Target, the sporulation initiation inhibitor protein Soj from Lactobacillaceae: MVRVIALANQKGGVGKTTTALNIAAGLLKNGQKVLLIDLDPQSNATSGAGVDKKEINFDAYDVLISNRSVKSAILKRTDNFDILPSSPELAGAEIELTKKKNRQMILKRKIAQEKENYDFVIIDNPPALGLLSLNSLMAADSVLIPVQAEYFALEGLAQLKKTIDLVKEHGNLGLTIEGILMTMTTHTKISRQVVAEVEKHFPEETYSITIPRNVRLTEAPSFGQSIFDFAGFSSGARAYNKLVKEIISKDGTEESEPS

Starting binder, a nanobody (VHH): QVQLQESGGGLVQAGGSLRLSCAASGSISSNYDMTWYRQAPGKQREWVATMFSASVILYASSVEGRFTLSRDNAKNTVYLQMNSLKPEDTAVYYCNLFEGFKSYWGQGTQVTVSS

This is the structural model for those sequences.
Amino acid sequence: MVRVIALANQKGGVGKTTTALNIAAGLLKNGQKVLLIDLDPQSNATSGAGVDKKEINFDAYDVLISNRSVKSAILKRTDNFDILPSSPELAGAEIELTKKKNRQMILKRKIAQEKENYDFVIIDNPPALGLLSLNSLMAADSVLIPVQAEYFALEGLAQLKKTIDLVKEHGNLGLTIEGILMTMTTHTKISRQVVAEVEKHFPEETYSITIPRNVRLTEAPSFGQSIFDFAGFSSGARAYNKLVKEIISKDGTEESEPS
Amino acid sequence: QVQLQESGGGLVQAGGSLRLSCAASGSISSNYDMTWYRQAPGKQREWVATMFSASVILYASSVEGRFTLSRDNAKNTVYLQMNSLKPEDTAVYYCNLFEGFKSYWGQGTQVTVSS
């Protein structure tokens, strides 16, 4: 059964888009069919997937606001990889969505049929909680939470966790936490202390795998490449490979029952 | 320390309206969620609605279309406008603010809807 995984964090710069792109690429390397949905108006996942603006006929704005089908807006990248691209117009969608009936449920409705063509749907949403992020959480089966291994991560994480729990309890009963992923880790004392504090407070949810700070990870999207293609033997590539194998082998895939 | 004060409860006939207020005092950031709960005598506390930090709102199905959340940031106050009230809406209404690891509760305000 298809799994819909949303990436969420309330702070930008935590490696959310990098994680979305490299999870998608790693899933592809493991024979999975993947749809990447870019709901961030900054369009970093769209750019990082190598999409040229000239290729875009319809995008996520058109699907959410202009009633276009997901199928008409999807761009094929390979036989197993498709993308629903973003655009700057999504910045206005937060206001326009407030006028829609069942405004938090639009993405879920729109992808309900099309998602069945994939093994995984990965959603990269904007870092702040708004109607775009809420649409992502309502459509998702699970949330993966990248957290930068630096100061002040824990309070923001606690807030996001509570928000996810409220969405689960009152909007999406099936929603689970895929995992908390510590990103941009270093060998410093401070980085290790932050990782330890997150693990202490969220022992069930925190991956043992961490994503190191790695310049190759930040460079790869500029070339439209995954870390696997750009620097396949880097520490970043090895870390994401381990993460993807855990996602595939974990009961999340085995728990994909018809719902 | 954040303190919450609910107000606006009272007795109203079925079909009527009330507006509840939850005023927050103390040092709070703009990154909080505000939730209304209600508890009828002998029943468990029931979720009513949440305004997330970005002003995105989720309502319980039992009140959607009748209740409206809004916020006045200048006053650090969240309002629950309750229209088309039913006897089943009779309860003590509590506001809750969640910020970081901290959860704050008000003392509650009684709403009684007579038939």
């Amino acid at each position: 059964m298809v799994r819909v995984i949303a990436l969420a964090n309330q702070k930008g710069g935590v490696g959310k888009t990098t994680t979305a792109l490299n999870i998608a690429a790693g899933l592809l390397k493991n024979g999975q069919k993947v749809l990447l949905i870019d709901l961030d108006p900054q369009s970093n996942a769209t750019s990082g997937a190598g999409v040229d603006k000239k290729e875009i006929n319809f995008d996520a704005y058109d699907v959410l606001i202009s009633n276009r089908s997901v199928k008409s807006a999807i761009l094929k990248r390979t036989d197993n990889f498709d993308i629903l691209p973003s655009s700057p117009e999504l910045a206005g969608a937060e206001i326009e969505l407030t006028k829609k009936k069942n405004r938090q449920m639009i993405l879920k409705r729109k992808i309900a049929q099309e998602k069945e063509n994939y093994d995984f749907v990965i959603i990269d949403n904007p870092p702040a909680l708004g109607l775009l992020s809420l649409n992502s959480l309502m459509a998702a089966d699970s949330v993966l939470i990248p957290v930068q291994a630096e100061y002040f991560a824990l309070e923001g994480l606690a807030q996001l966790k509570k928000t996810i729990d409220l969405v689960k309890e009152h909007g999406n009963l099936g929603l689970t936490i895929e995992g908390i992923l510590m990103t941009m880790t270093t060998h410093t004392k401070i980085s290790r202390q932050v990782v330890a504090e997150v693990e202490k407070h969220f022992p069930e949810e925190t991956y043992s795998i961490t994503i190191p700070r790695n310049v190759r990870l930040t460079e790869a999207p500029s070339f439209g490449q995954s870390i696997f293609d750009f620097a396949g033997f880097s520490s970043g590539a090895r870390a994401y490979n381990k993460l993807v194998k855990e996602i595939i082998s974990k009961d999340g895939t085995e728990e994909s029952e018809p719902s | 320390q954040v303190q919450l004060q609910e107000s606006g409860g009272g007795l109203v006939q079925a079909g009527g309206s009330l507006r509840l207020s939850c005023a927050a005092s103390g040092s709070i950031s703009s990154n909080y969620d505000m939730t209304w709960y209600r508890q009828a005598p002998g029943k468990q506390r029931e979720w009513v609605a949440t305004m997330f930090s970005a002003s995105v709102i989720l309502y319980a199905s039992s009140v959607e279309g009748r209740f409206t959340l809004s916020r006045d940031n200048a006053k650090n106050t969240v309002y629950l406008q309750m229209n088309s009230l039913k006897p089943e809406d009779t309860a003590v209404y509590y506001c809750n603010l969640f910020e970081g690891f901290k959860s704050y509760w008000g003392q509650g305000t009684q709403v009684t809807v007579s038939s």

The site on Soj combines helical residues, including L131, L134 and a stretch from L154 to H170, with loop residues such as L129 and G130. Numbering runs sequentially along each chain, without an antibody scheme. All structures and binding effects described here come from computation, and none is an experimental finding.

At the start, the binder's CDR2 covers a largely nonpolar patch, with F52 against target L129, T163, L166 and V167. Its CDR3 lies along target L154, A158, Q159 and K162, while its framework residue W47 meets target H170. Each candidate makes one swap in the baseline, the best design so far.

## Candidate 1: L58->I

Q: Binder L58, in CDR2, rests against target Q104 and H170. What happens with its isomer, in L58->I?

A: The candidate ranks worse, and the model cannot place it reliably on the target. Isoleucine is as hydrophobic as leucine but branches closer to the backbone, so shape may matter here.

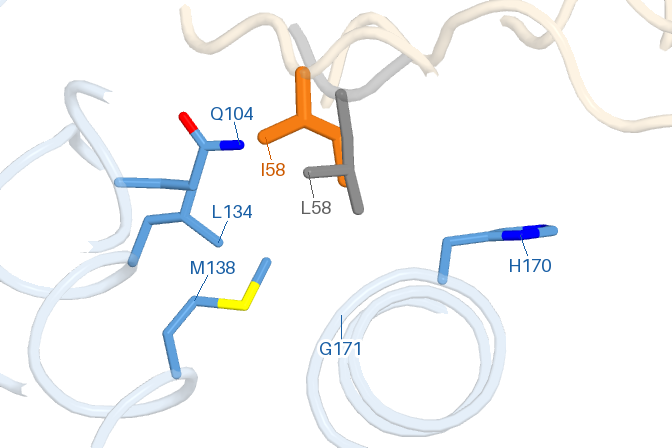
L58->I near target Q104, L134, M138 and H170, with the old side chain in gray, the new one in orange and target residues in blue. Dashes in these pictures mark polar contacts in a single prediction; a bond that most other predictions lack is treated as absent in the text.

## Candidate 2: E99->Y

Q: Binder E99, in CDR3, only grazes target Q159. How does E99->Y, trading an acid for an aromatic ring, fare?

A: It ranks far better and becomes the baseline. Y99 also just grazes Q159, so its own contacts do not explain the gain. Elsewhere, binder D33 settles against target T163 and binder F98 against target A158, while binder D33 and G100 lose their hydrogen bonds to Q159. Removing a negative charge near target E155 may help, or tyrosine may favor a better loop shape.

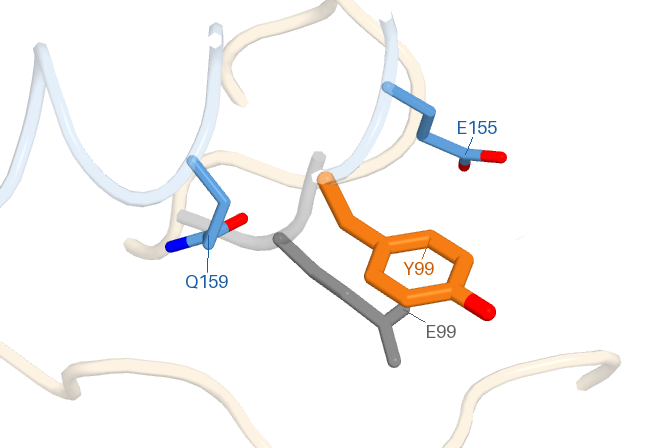
E99->Y with target E155 and Q159.

## Candidate 3: L58->Y

Q: In the new baseline, binder L58 touches target Q104, M138 and H170. What does a tyrosine do here, in L58->Y?

A: The swap is predicted to be very harmful, and no trustworthy pose emerges. A rigid ring probably needs more room than these neighbors leave.

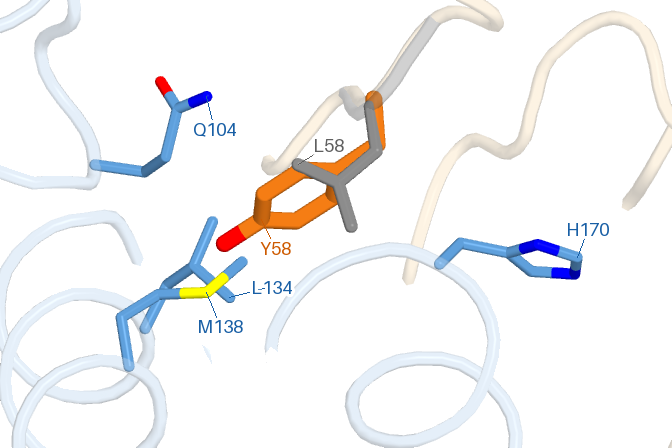
L58->Y laid onto the earlier design's pose, with target Q104, L134, M138 and H170.

## Candidate 4: F101->S

Q: Binder F101, in CDR3, lies against target L154, E155 and A158. What follows from F101->S, which makes it small and polar?

A: The candidate is far inferior by the score. Serine only brushes those residues. Binder D33 regains its hydrogen bond to target Q159 but stops nestling against target T163, and binder F98 loses its backbone hydrogen bond to Q159. The ring likely covers nonpolar surface that serine leaves exposed.

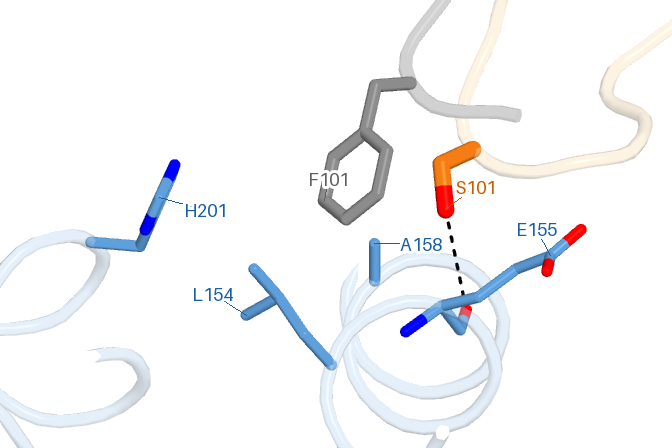
F101->S with target L154, E155, A158 and H201.

## Candidate 5: F101->A

Q: Alanine is small but nonpolar. How does F101->A compare with the ring that covers target L154, E155 and A158?

A: It ranks far worse. A101 makes only faint contact with E155 and A158, and packing is also lost between binder D33 and target T163 and between binder F52 and target V167. Being nonpolar seems insufficient without the size to reach the helix.

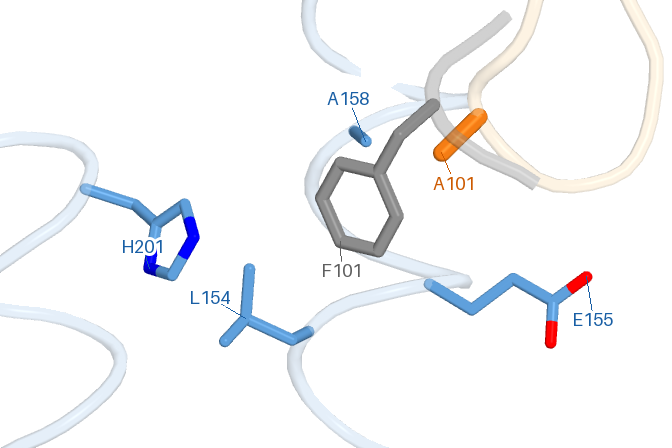
F101->A with target L154, E155, A158 and H201.

## Candidate 6: D33->I

Q: Binder D33, in CDR1, hydrogen-bonds to target T163 and sits against both T163 and L166. What is the effect of the hydrophobic swap D33->I?

A: It is predicted to be harmless, ranking about level with the baseline, which stays. I33 leans on target Q159 and K162 instead, and binder N31 gains a backbone hydrogen bond to Q159. Binder F98 loses its own bond to Q159 and its contact with target A158, and binder V56 leaves target L131. The gains and losses appear to cancel.

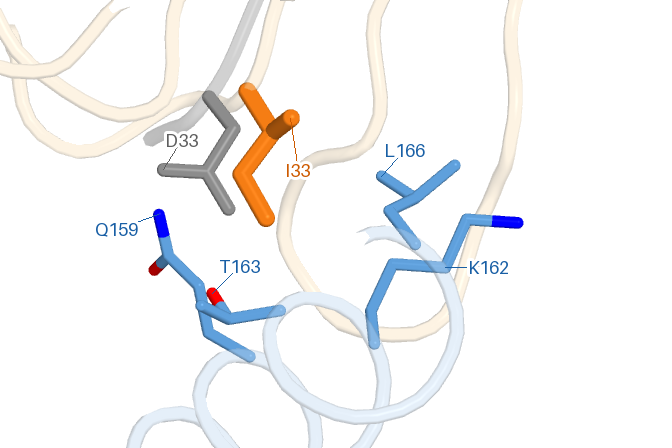
D33->I with target Q159, K162, T163 and L166.

## Candidate 7: F101->H

Q: F101->H puts a smaller, polar ring where the binder's phenyl group meets target L154, E155 and A158. How does it rank?

A: Far worse, with no dependable placement on the target. Histidine's nitrogens favor water or hydrogen-bond partners, so it is probably a poor cover for L154 and A158.

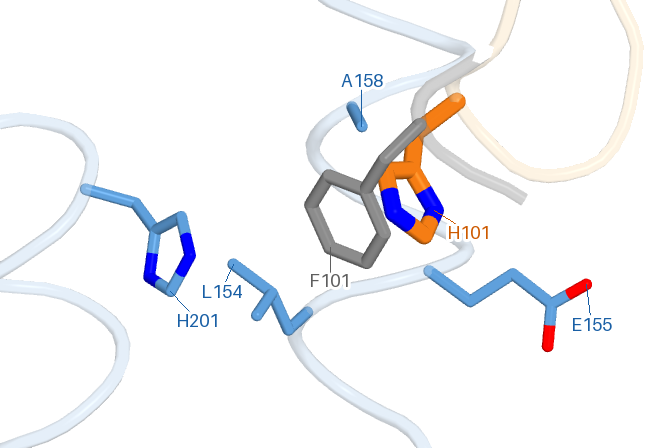
F101->H with target L154, E155, A158 and H201.

## Candidate 8: D33->G

Q: D33->G removes the binder side chain that bonds to target T163 and touches target L166. What is the result?

A: The candidate is inferior by the score. G33 merely skims target Q159. The backbones of binder N31 and G100 now bond to Q159, while binder F98 gains target L166 but loses target A158 and its bond to Q159. Since isoleucine is tolerated, this position seems to need a side chain that fills space more than it needs a charge.

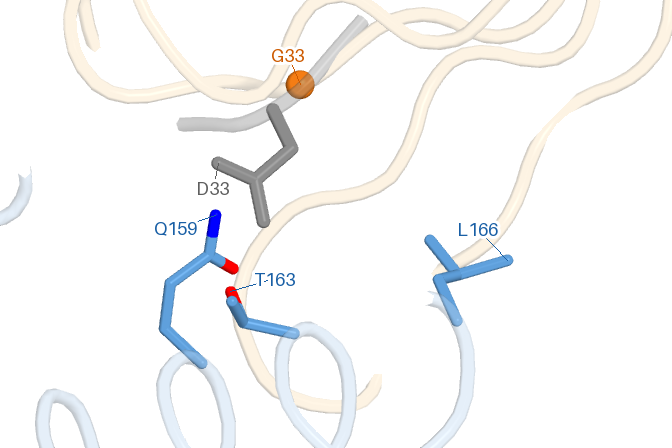
D33->G with target Q159, T163 and L166.

## Candidate 9: F101->Y

Q: F101->Y adds a single hydroxyl to the binder ring resting on target L154, E155 and A158. What difference does that make?

A: The candidate ranks far worse, and its pose is uncertain. The hydroxyl may crowd the target or be buried without a partner, though there are no reliable contacts to check this against.

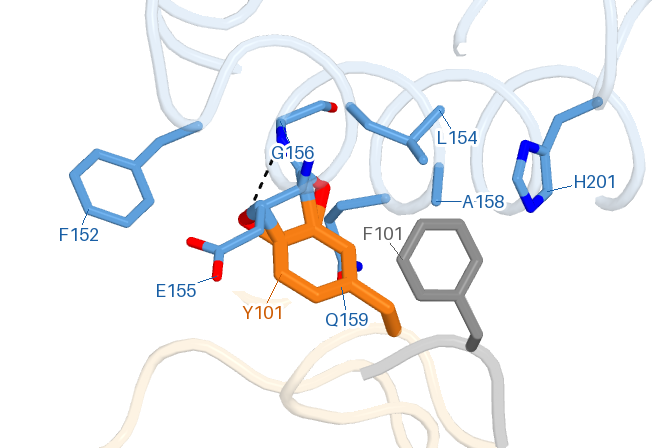
F101->Y with target residues including F152, L154, E155, A158 and H201.

## Candidate 10: T50->R

Q: Binder T50, in CDR2, lightly touches target L166. How does the long, positive side chain of T50->R fare?

A: The swap is predicted to be very harmful, and the model finds no convincing pose. Although the acidic target E169 is nearby, arginine probably brings too much bulk and charge next to L166.

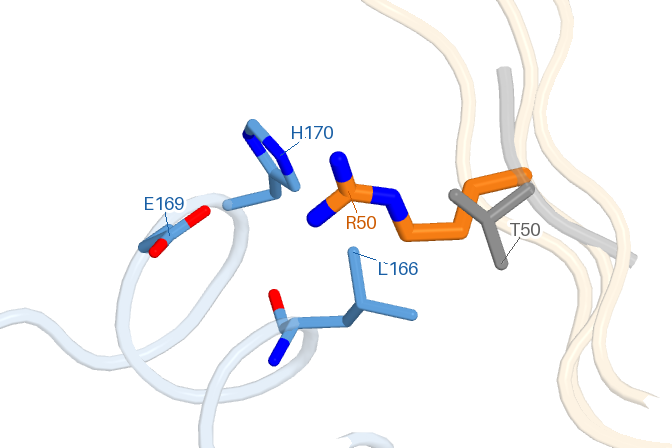
T50->R laid onto the earlier design's pose, with target L166, E169 and H170.

## Candidate 11: L58->M

Q: L58->M offers an unbranched side chain where the binder's leucine meets target Q104, M138 and H170. How does it compare?

A: It is superior by the score and becomes the baseline, keeping Y99. M58 holds on to H170 and reaches target L134 in place of Q104 and M138, while binder D33 loses its packing against target T163. Flexible methionine can probably follow a contour that isoleucine and tyrosine fit poorly.

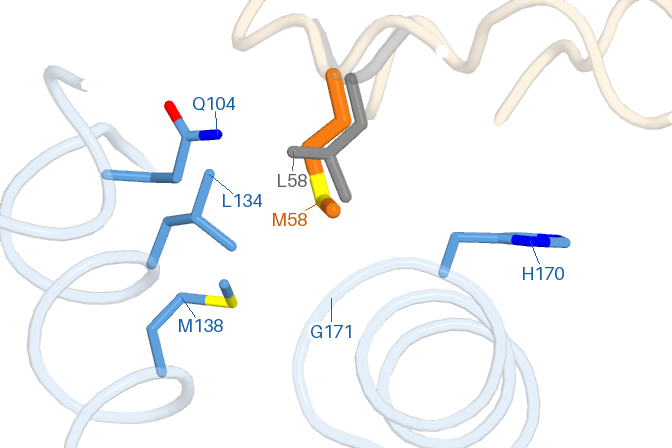
L58->M with target Q104, L134, M138 and H170.

## Candidate 12: S55->T

Q: Binder S55, in CDR2, has no lasting contact with the target. What does the extra methyl group of S55->T bring?

A: The candidate ranks worse. T55 makes a glancing contact with target L131, which does not explain the decline. A branched residue may suit this part of the loop less well.

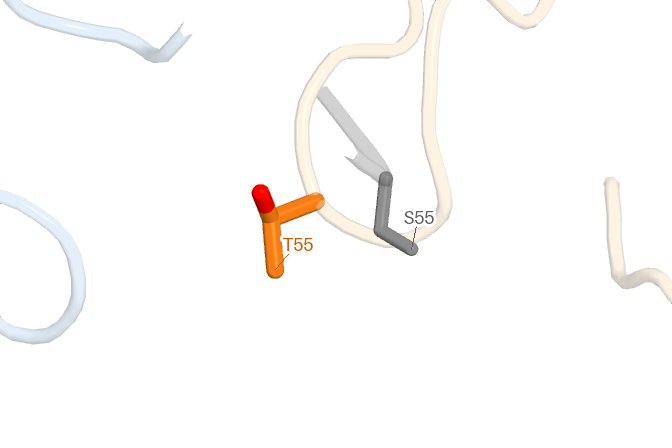
S55->T, with no target residue close enough to be drawn.

## Candidate 13: A54->I

Q: Binder A54, in CDR2, now just brushes target L129 and G130. What comes of a larger hydrophobic side chain, in A54->I?

A: It is far inferior by the score. I54 keeps no consistent contact with the target, although binder D33 regains a hydrogen bond to target Q159. The added bulk may force CDR2 away from the target's loop.

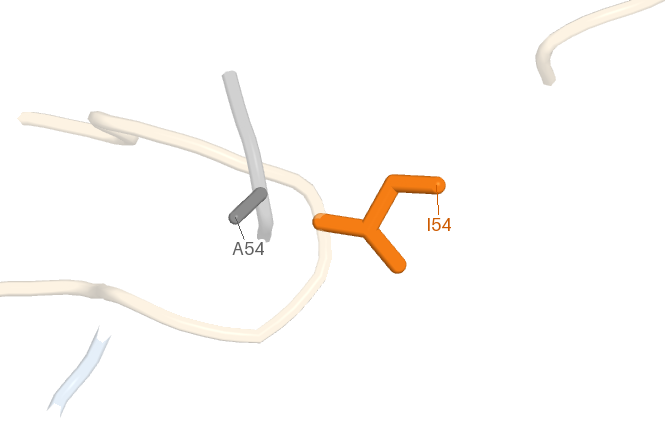
A54->I, with the old binder laid onto the new pose and no target residue close enough to be drawn.

## Candidate 14: V56->A

Q: Binder V56, in CDR2, sits against target G130, L131 and L134. What happens when V56->A trims it?

A: The swap is predicted to be helpful, and it joins Y99 and M58 in the baseline. A56 keeps all of those partners. Binder A54 now fits against target A128 and L129, and binder D33 again rests on target T163. The smaller side chain likely lets CDR2 sit closer to the target.

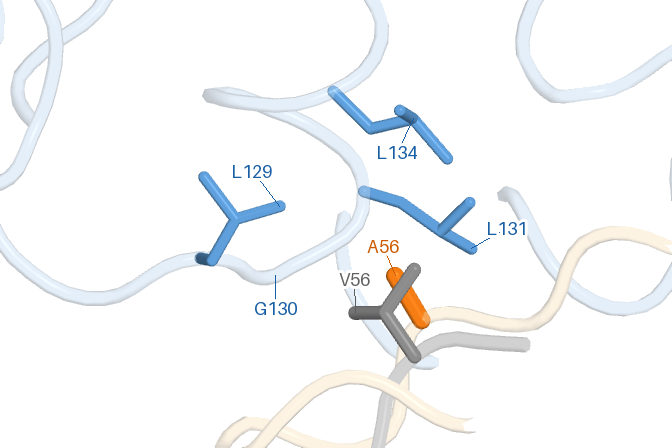
V56->A with target L129, G130, L131 and L134.

## Candidate 15: F98->W

Q: Binder F98, in CDR3, contacts target A158, Q159 and K162, and its backbone hydrogen-bonds to Q159. How does the larger ring of F98->W do?

A: It ranks worse. W98 keeps the hydrogen bond and the contacts with Q159 and K162, but loses A158. The wider ring apparently sits less snugly along the helix.

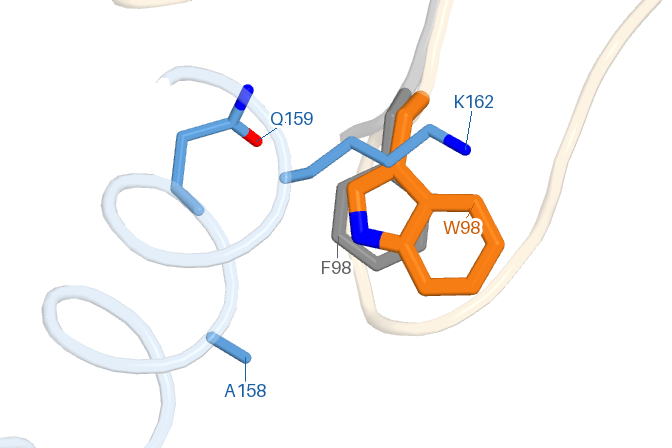
F98->W with target A158, Q159 and K162.

## Candidate 16: T35->M

Q: Binder T35, in CDR1, is in marginal contact with target L166. What does the longer reach of T35->M do?

A: The swap is predicted to be harmful. M35 does lie firmly against L166, so the contacts do not account for the result. Methionine may crowd neighboring binder residues, and an added contact need not improve a design.

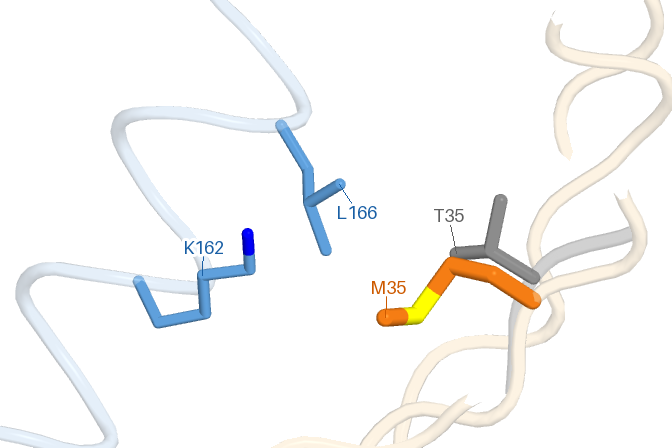
T35->M with target K162 and L166.

## Candidate 17: F101->K

Q: Binder F101 still covers target L154, E155 and A158. How does F101->K, with a positive charge near that glutamate, fare?

A: It ranks worse. K101 lies along E155 and A158 but loses L154, and no salt bridge appears. Binder D33 gains a hydrogen bond to target Q159 and loses its packing on target T163. Binder F98 leaves A158, and binder I57 loses a backbone hydrogen bond to target R103. Lysine's carbon chain probably replaces only part of the ring's nonpolar surface.

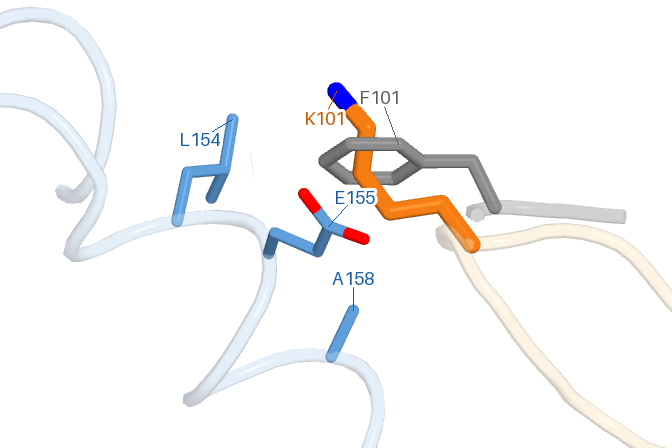
F101->K with target L154, E155 and A158.

## The best design

Candidate 14, carrying E99->Y, L58->M and V56->A, is the best overall. It ranks far better than the starting binder, and its interface is predicted with confidence.

Final sequence: QVQLQESGGGLVQAGGSLRLSCAASGSISSNYDMTWYRQAPGKQREWVATMFSASAIMYASSVEGRFTLSRDNAKNTVYLQMNSLKPEDTAVYYCNLFYGFKSYWGQGTQVTVSS

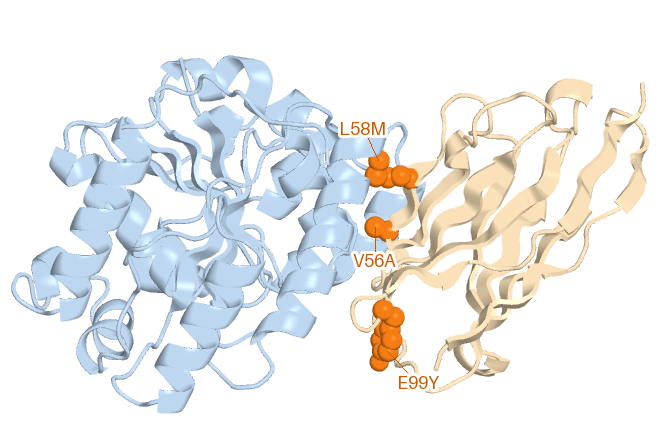
The whole final complex, with the target in pale blue, the binder in pale orange and the side chains that differ from the start as orange spheres.

## What this target wants

The predictions favor phenylalanines in CDR3 against the target's helix: F98 on A158, Q159 and K162, with a backbone hydrogen bond to Q159, and F101 on L154, E155 and A158. Every replacement tried at these positions ranks worse, even similar rings. Between them, tyrosine is strongly favored over glutamate at binder position 99, despite little direct contact.

In CDR2, they favor a close, nonpolar fit: small A54 and A56 against the target's A128 to L131 segment, and flexible M58 against target L134 and H170. Binder F52 spans target L129, L134, T163, L166 and V167, binder W47 meets H170, and the backbone of binder I57 bonds to target R103, though no swap tests these three. Binder position 33 does about equally well with aspartate or isoleucine, and less well with glycine.

The predictions argue against isoleucine or tyrosine at binder position 58, and against the bulkier residues tried at 35, 50, 54 and 55. On this surface, well-matched shape appears to count for more than added size or charge.